The problem at this site on large ribosomal subunit protein bL28 is its mixed chemistry. Greasy side chains, charged residues and exposed backbone lie close together, and a nanobody has to cover them without leaving polar groups buried and unpaired. All structures and binding effects below are model predictions, so experiments could tell a different story.

Target sequence: MAKCQLTGKQRLVGNNVSHANNKTKRVQKANIQWKRLWVPEEEKFVRLQVSARAMRTVTRMGLYAFIKKNGLRYKDFGLVGPAN

Starting nanobody: EVQLVESGGGLVQAGGFLRLSCELRGSTLSLDTVAWFRQAPGKEREFVAGMDDDTLYAEFVKGRFTISRDNAKSTVYLQMSSLKPEDTAIYFCARLKFLIVVGGASAADYWGRGTQVTVSS

This is the structural model for those sequences.
């Protein structure tokens, strides 16, 4: 049960950061995990801020089905949605 | 039945600190997805911070807040620092079906009653 890493390849960043000696950490930047996802229904990529666990569900169902099942709004994901 | 009980809100000066607490009753915190939202007057509830195995923060947080949990106490915390007047809102704890920042309020199946945070300059 693996965790989705930030944008897929963020593991690489850890080596240098793990040795920082600054006691206060200058910037406590929010760790925003943006993931790209191809949405076949609209033939475009969208970006999501989701956890690794949530992304596995989205990937298995497809984003359109995920939005419908969970009562979400397509426009919040940069999508038009099904014809209405 | 799942209940979420927030506490720790109050009035603070700009630049100040608060720690909000959210006690989860009727469920197992280590398995749940919990998040903090806030709602200022005339605005929609917006995601602040949340956690499952990962932690996510809204962009406006900019490192000022830290979410954490103590599974033995079934409690999730939001440590708030460098508070600004625009952080004034009612802060809600919620259990989510999944952790997503945009649209995440629709993912909540249980809400707390909220705790007021007021930041004065």

Numbering runs sequentially along each chain, without an antibody scheme. Residues belong to the nanobody unless marked as the target's, and the baseline is the best design so far.

## Mutant 1: positions 54, 98 and 100

Introducing D to F at position 54, F to S at 98 and I to M at 100 sharply lowers predicted affinity. In the baseline, D54 in CDR2 hydrogen-bonds to the backbone of target A52. In CDR3, F98 rests against target F66, N70 and L72, and I100 against target V50 and F77. The mutant has no reliable binding pose. Removing a polar anchor and an aromatic ring could explain that, but the three effects can't be separated.

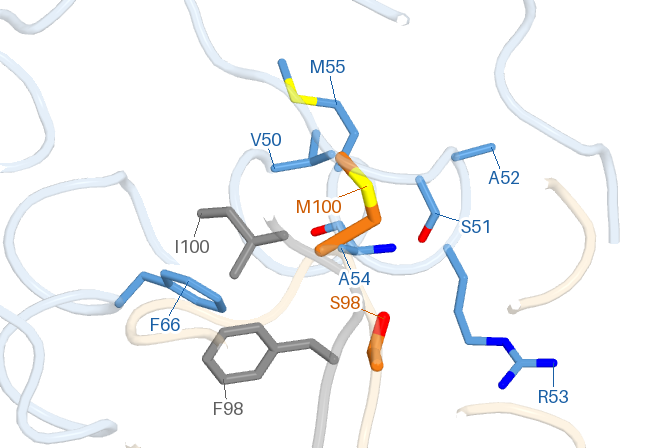
I to M at 100 and F to S at 98, overlaid on the baseline pose near target V50, A54 and F66, with old side chains gray, new ones orange and target residues blue. Throughout, dashed lines are the polar contacts of just the one model drawn; the text counts only contacts that most of the models share.

## Mutant 2: positions 56 and 105

The changes are L to I at position 56 and A to G at 105, and predicted affinity rises. L56 touches target V50, whereas I56 also reaches target Q33 and Q49. Position 105 makes no lasting contact either way. Branching closer to the backbone may fit this target loop better, though glycine could also help by letting CDR3 relax. Both changes enter the baseline.

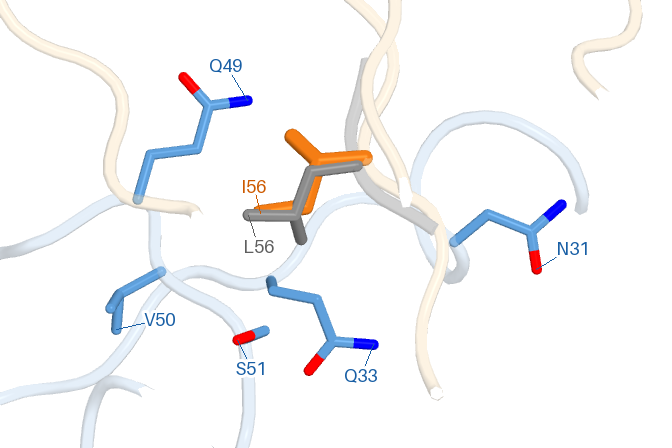
L to I at 56, beside target Q33, Q49 and V50.

## Mutant 3: positions 52 and 99

If you change D to Y at position 52 and L to H at 99, affinity is expected to drop steeply. D52 hydrogen-bonds to target S51 and lies against target R53, while L99 covers that same serine and pairs with its backbone. No dependable pose emerges, possibly because two rings are hard to accommodate around this small residue.

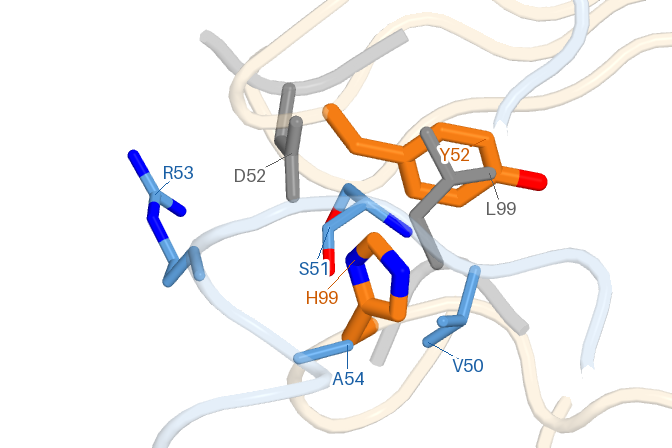
L to H at 99 and D to Y at 52, overlaid on the baseline pose near target S51 and R53.

## Mutant 4: positions 54, 55 and 98

With D to L at position 54, T to V at 55 and F to D at 98, the binder is predicted to fall far behind the baseline. T55 only grazes target N31 and Q33, but D54 bonds to the target backbone and F98 now sits on target T57 and F66. The mutant's placement is uncertain. A plausible reading is that it offers grease to a polar spot and charge to a greasy one.

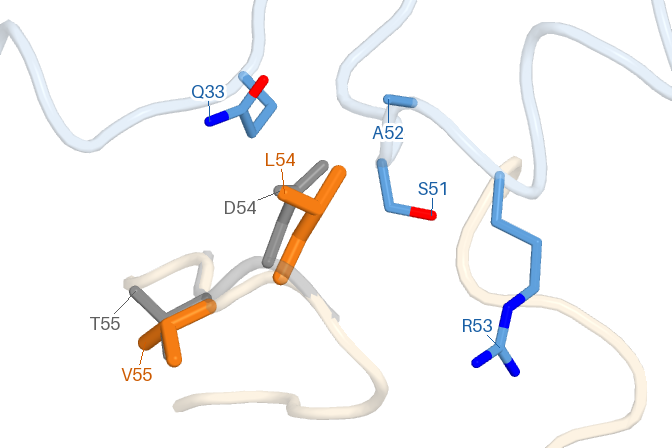
D to L at 54 and T to V at 55, overlaid on the baseline pose near target Q33, S51 and A52.

## Mutant 5: positions 56, 98 and 100

The form carrying I to H at position 56, F to T at 98 and I to Q at 100 is predicted to bind much worse than the baseline. The old side chains together cover target V50, F66 and F77. Every replacement is more polar, which probably explains why no convincing complex forms.

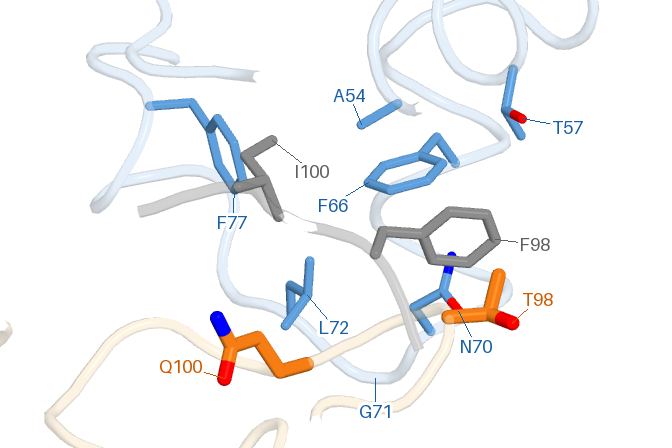
I to Q at 100 and F to T at 98, overlaid on the baseline pose near target T57, F66 and F77.

## Mutant 6: position 99

Introducing L to N at position 99 greatly reduces predicted affinity. This single change is enough to leave the pose unresolved. Asparagine could in principle keep the backbone hydrogen bond to target S51, so the leucine side chain itself seems to matter, perhaps by shielding that bond or shaping the loop.

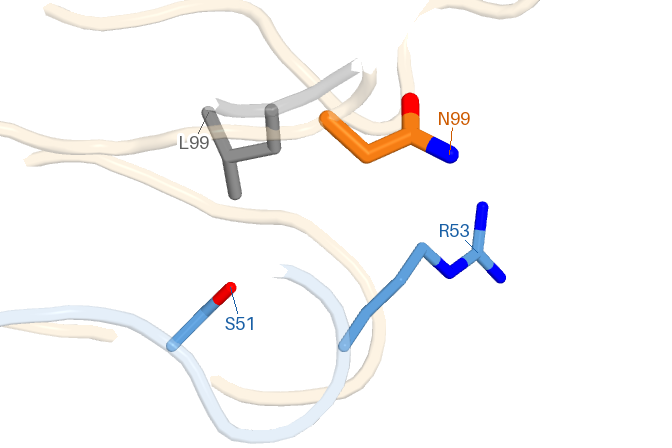
L to N at 99, beside target S51 and R53.

## Mutant 7: positions 54 and 106

Here the binder takes D to T at position 54 and S to Y at 106, and computed affinity falls a long way. T54 still touches target S51 but loses the hydrogen bond to target A52. The pose shifts, and the salt bridge from D53 to target R53 breaks. Y106, like the serine, only brushes target L72, making position 54 the likelier cause.

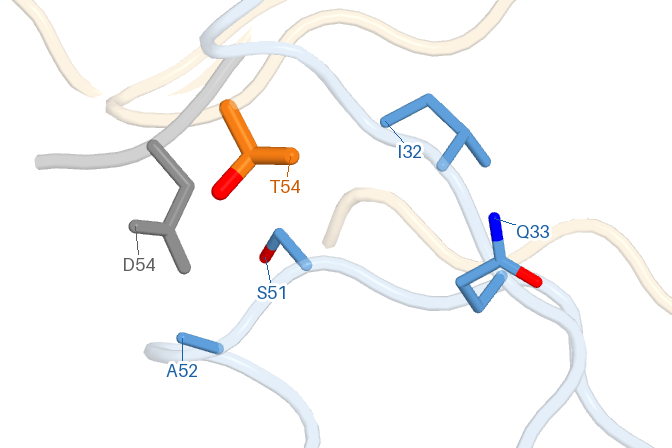
D to T at 54, beside target S51 and A52.

## Mutant 8: position 106

If you change S to R at position 106, predicted affinity stays about where it is. Arginine lies along target L72 and R73, and F98 trades target T57 for target N70 and L72. Repulsion between the two arginines may cancel the added packing. The baseline stands.

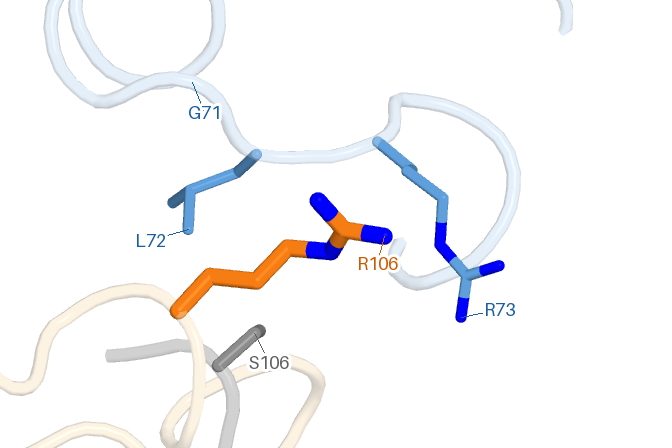
S to R at 106, beside target G71, L72 and R73.

## Mutant 9: positions 32, 52 and 56

With D to E at position 32, D to F at 52 and I to Q at 56, modelled binding is far below the baseline. D32 in CDR1 hardly meets target R53, so the other two are stronger suspects. Phenylalanine can't replace the hydrogen bond to target S51, and glutamine is likely a poorer partner for target V50. There is no trustworthy pose to check this against.

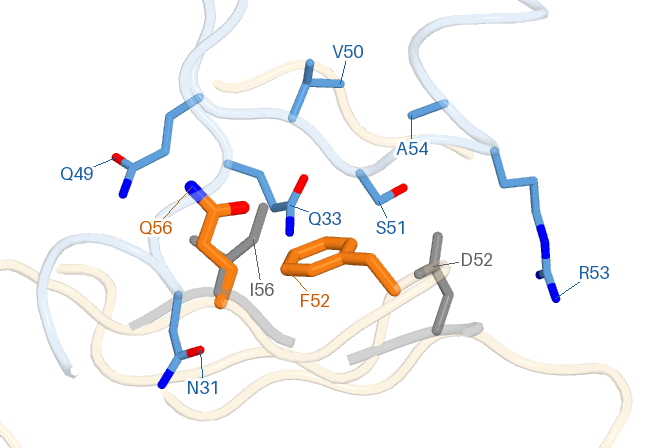
D to F at 52 and I to Q at 56, overlaid on the baseline pose near target V50, S51 and R53.

## Mutant 10: position 55

The form with T to I at position 55 is predicted to perform on a par with the baseline. Faint contact with target N31 and Q33 becomes faint contact with target I32. Elsewhere, F98 gains target N70 while I56 loses target Q33. It looks like an even trade, and the change isn't kept.

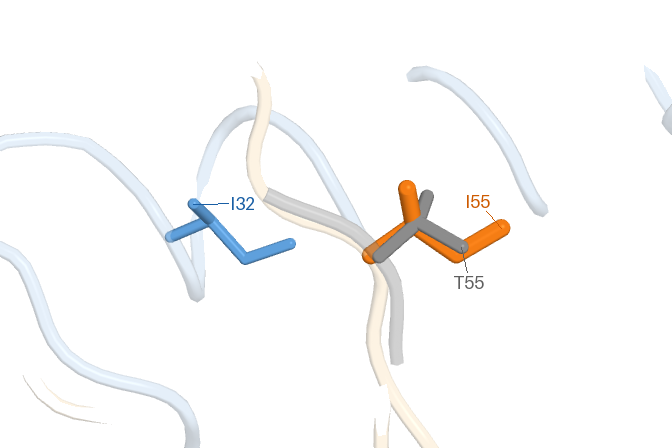
T to I at 55 near target I32, with the old binder overlaid on the new pose.

## Mutant 11: positions 52, 55 and 57

Introducing D to G at position 52, T to D at 55 and Y to W at 57 cuts predicted affinity severely. T55 and Y57 only skim the target, whereas glycine deletes the side chain that bonds to target S51 and may loosen CDR2. That loss is a reasonable suspect, but the mutant can't be placed with confidence.

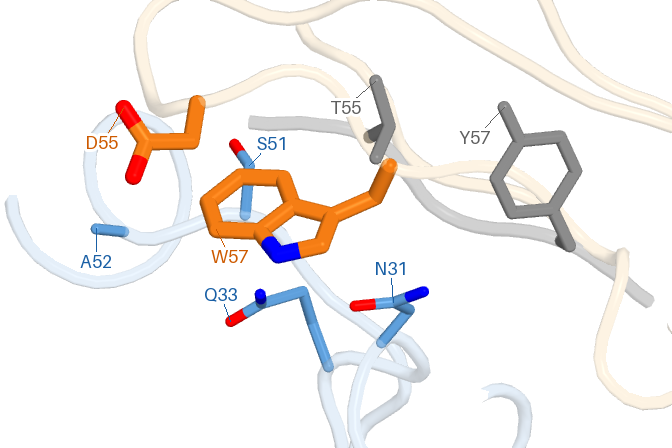
T to D at 55 and Y to W at 57, overlaid on the baseline pose near target N31, Q33 and S51.

## Mutant 12: position 107

The change is A to L at position 107, and predicted affinity goes up. Alanine has no consistent contact, but leucine reaches target N70 and L72, and F98 picks up target A54. The longer hydrocarbon side chain probably extends the buried surface where a target helix gives way to a loop. L107 joins the baseline.

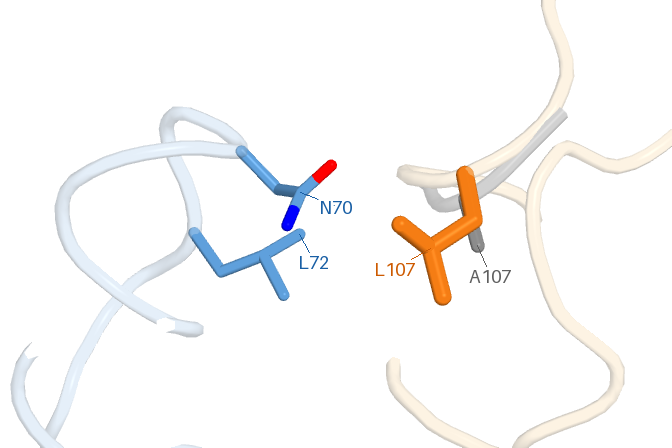
A to L at 107, beside target N70 and L72.

## Mutant 13: positions 101 and 102

If you change V to R at position 101 and V to P at 102, affinity is expected to hold roughly steady. R101 keeps the packing and backbone pairing with target Q49 and adds a hydrogen bond to it. P102 touches target D76 and F77 as valine does. However, the pose shifts and I100 loses contact with target A54, perhaps offsetting the gain. Neither change is kept.

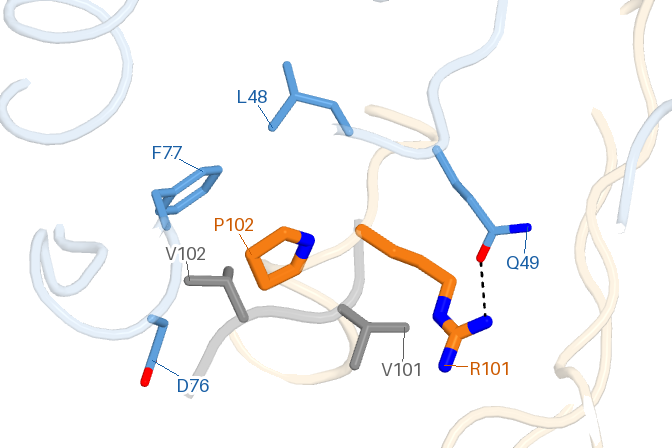
V to R at 101 and V to P at 102, beside target Q49, D76 and F77.

## Mutant 14: position 55

With T to I at position 55, now alongside L107, the binder about matches the baseline in predicted affinity. Here T55 has a backbone hydrogen bond with target Q33, while I55 only grazes target N31 and Q33. That bond apparently contributes little, and the baseline is unchanged.

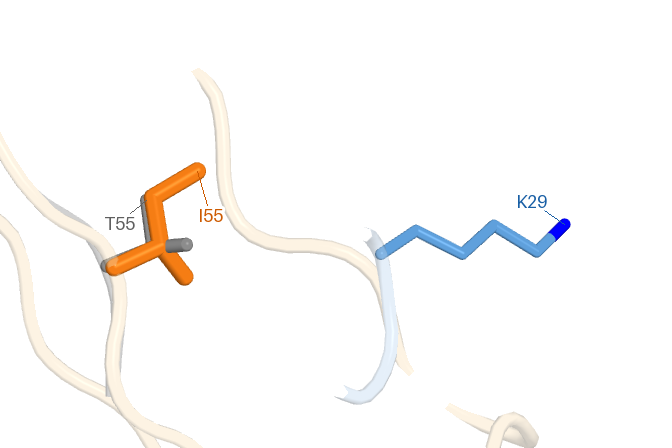
T to I at 55, shown with target K29.

## Mutant 15: positions 52 and 99

The form carrying D to L at position 52 and L to Y at 99 is predicted to do far worse than the baseline. Both old residues hold target S51, and no credible pose survives their replacement. Leucine's side chain can't accept a hydrogen bond, and tyrosine may crowd the backbone pairing.

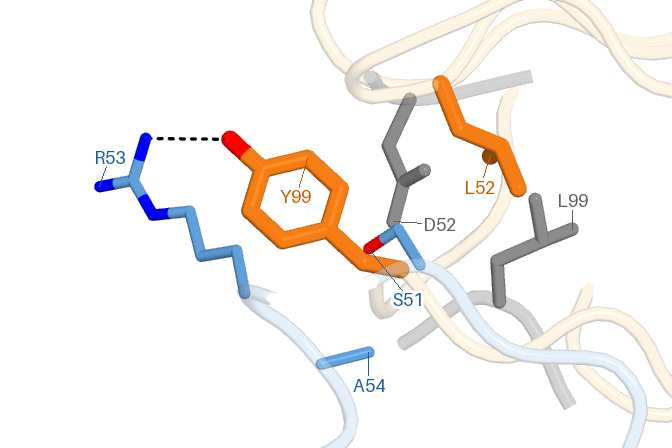
L to Y at 99 and D to L at 52, beside target S51, R53 and A54.

## Mutant 16: positions 55, 104 and 106

Introducing T to I at position 55, G to A at 104 and S to R at 106 increases predicted affinity. Where serine just brushes target L72, R106 lies against target L72 and R73 and hydrogen-bonds to the backbone of target G71, despite the nearby positive charge. I55 gives up the bond to target Q33, and position 104 still has no stable contact.

The bond to target G71 is absent in mutant 8, so L107 or a stiffer loop with A104 may help aim the arginine. No mutant tests that directly. All three changes carry forward.

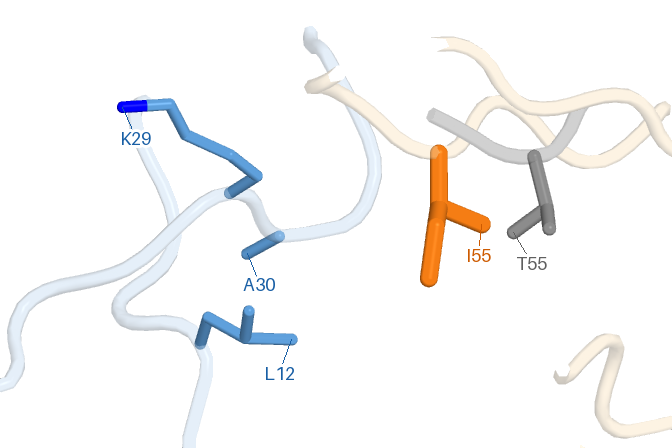
T to I at 55, shown with target L12, K29 and A30.

## Mutant 17: positions 57 and 99

The binder takes Y to M at position 57 and L to I at 99, and predicted affinity falls sharply. M57 swaps packing against target N31 for a backbone hydrogen bond with target Q49. I99 keeps its backbone bond to target S51 but stops packing against it, although I56 now does. L31 also loses a backbone hydrogen bond with target R53. Together with mutant 6, this suggests leucine's shape matters, though position 57 may share the blame.

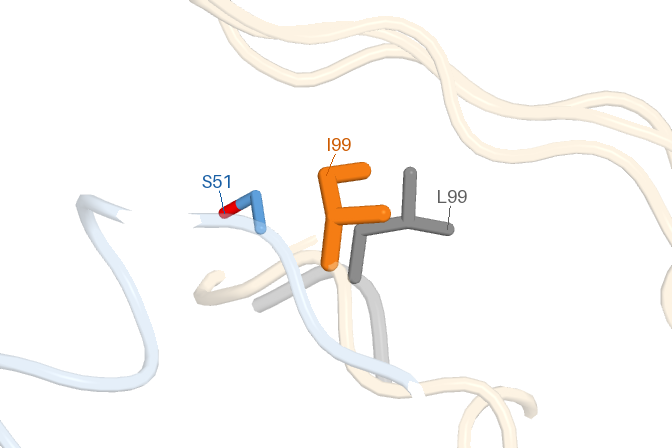
L to I at 99, beside target S51.

## Mutant 18: positions 56, 98 and 107

If you change I to L at position 56, F to G at 98 and L to I at 107, the prediction is a large loss of affinity. In the baseline, I56 meets target Q49 and V50, F98 covers target A54, T57 and F66, and L107 touches target N70 and L72. The mutant has no well-defined pose. Since the starting design docks with L56, the missing ring is a better suspect, with I107 possibly contributing.

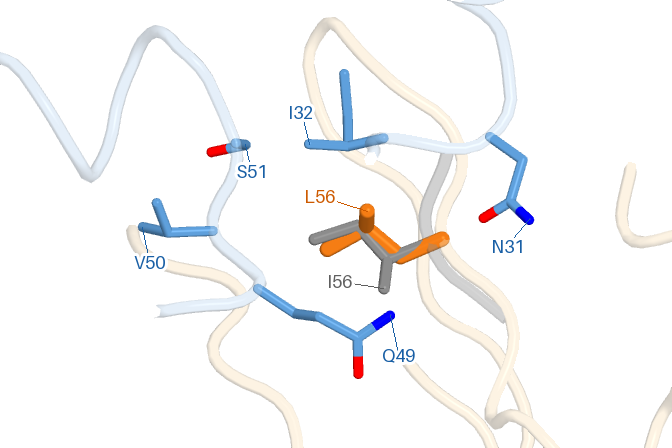
I to L at 56, overlaid on the baseline pose near target Q49, V50 and S51.

## Mutant 19: positions 53 and 54

With D to V at position 53 and D to M at 54, predicted binding trails the baseline badly. V53 loses the salt bridge to target R53 and finds no steady replacement. M54 touches target K29, S51 and A52 but lacks the aspartate's hydrogen bond, and L31 loses its bond to target R53. Extra packing apparently can't pay for these polar contacts.

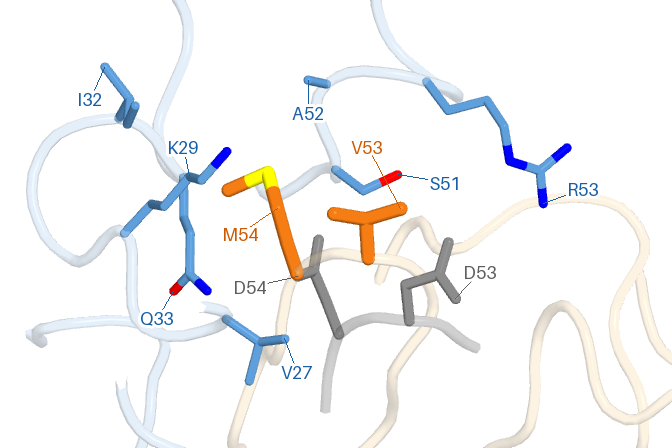
D to M at 54 and D to V at 53, beside target K29, S51, A52 and R53.

## The resulting design

The best design is mutant 16, which has a confidently modelled interface and is predicted to bind far better than the start. Its new residues are I55, I56, A104, G105, R106 and L107.

Final sequence: EVQLVESGGGLVQAGGFLRLSCELRGSTLSLDTVAWFRQAPGKEREFVAGMDDDIIYAEFVKGRFTISRDNAKSTVYLQMSSLKPEDTAIYFCARLKFLIVVGAGRLADYWGRGTQVTVSS

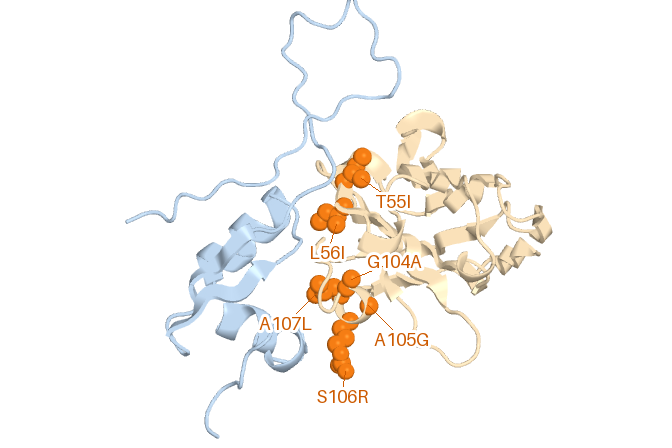
The whole final complex, with the target pale blue, the binder pale orange and side chains that differ from the start as orange spheres.

For this target, the predictions favor aspartates at 52, 53 and 54, which engage target S51, R53 and the A52 backbone respectively. In CDR3 they favor backbone pairing from 99 and 101 to target S51 and Q49, with leucine at 99, plus a large hydrophobic residue such as F98 over target A54, T57 and F66. Isoleucines at 56 and 100 cover target V50. Much of this rests on combined changes, with the most direct evidence for L99 and L107.

At the edge, the predictions favor leucine at 107 against target N70 and L72, and R106 appears useful only in a suitable context. Positions 55, 101 and 102 tolerate some substitution. Avoid trading the CDR2 aspartates for hydrophobic residues, making F98 small or polar, or replacing L99, even with something as similar as isoleucine.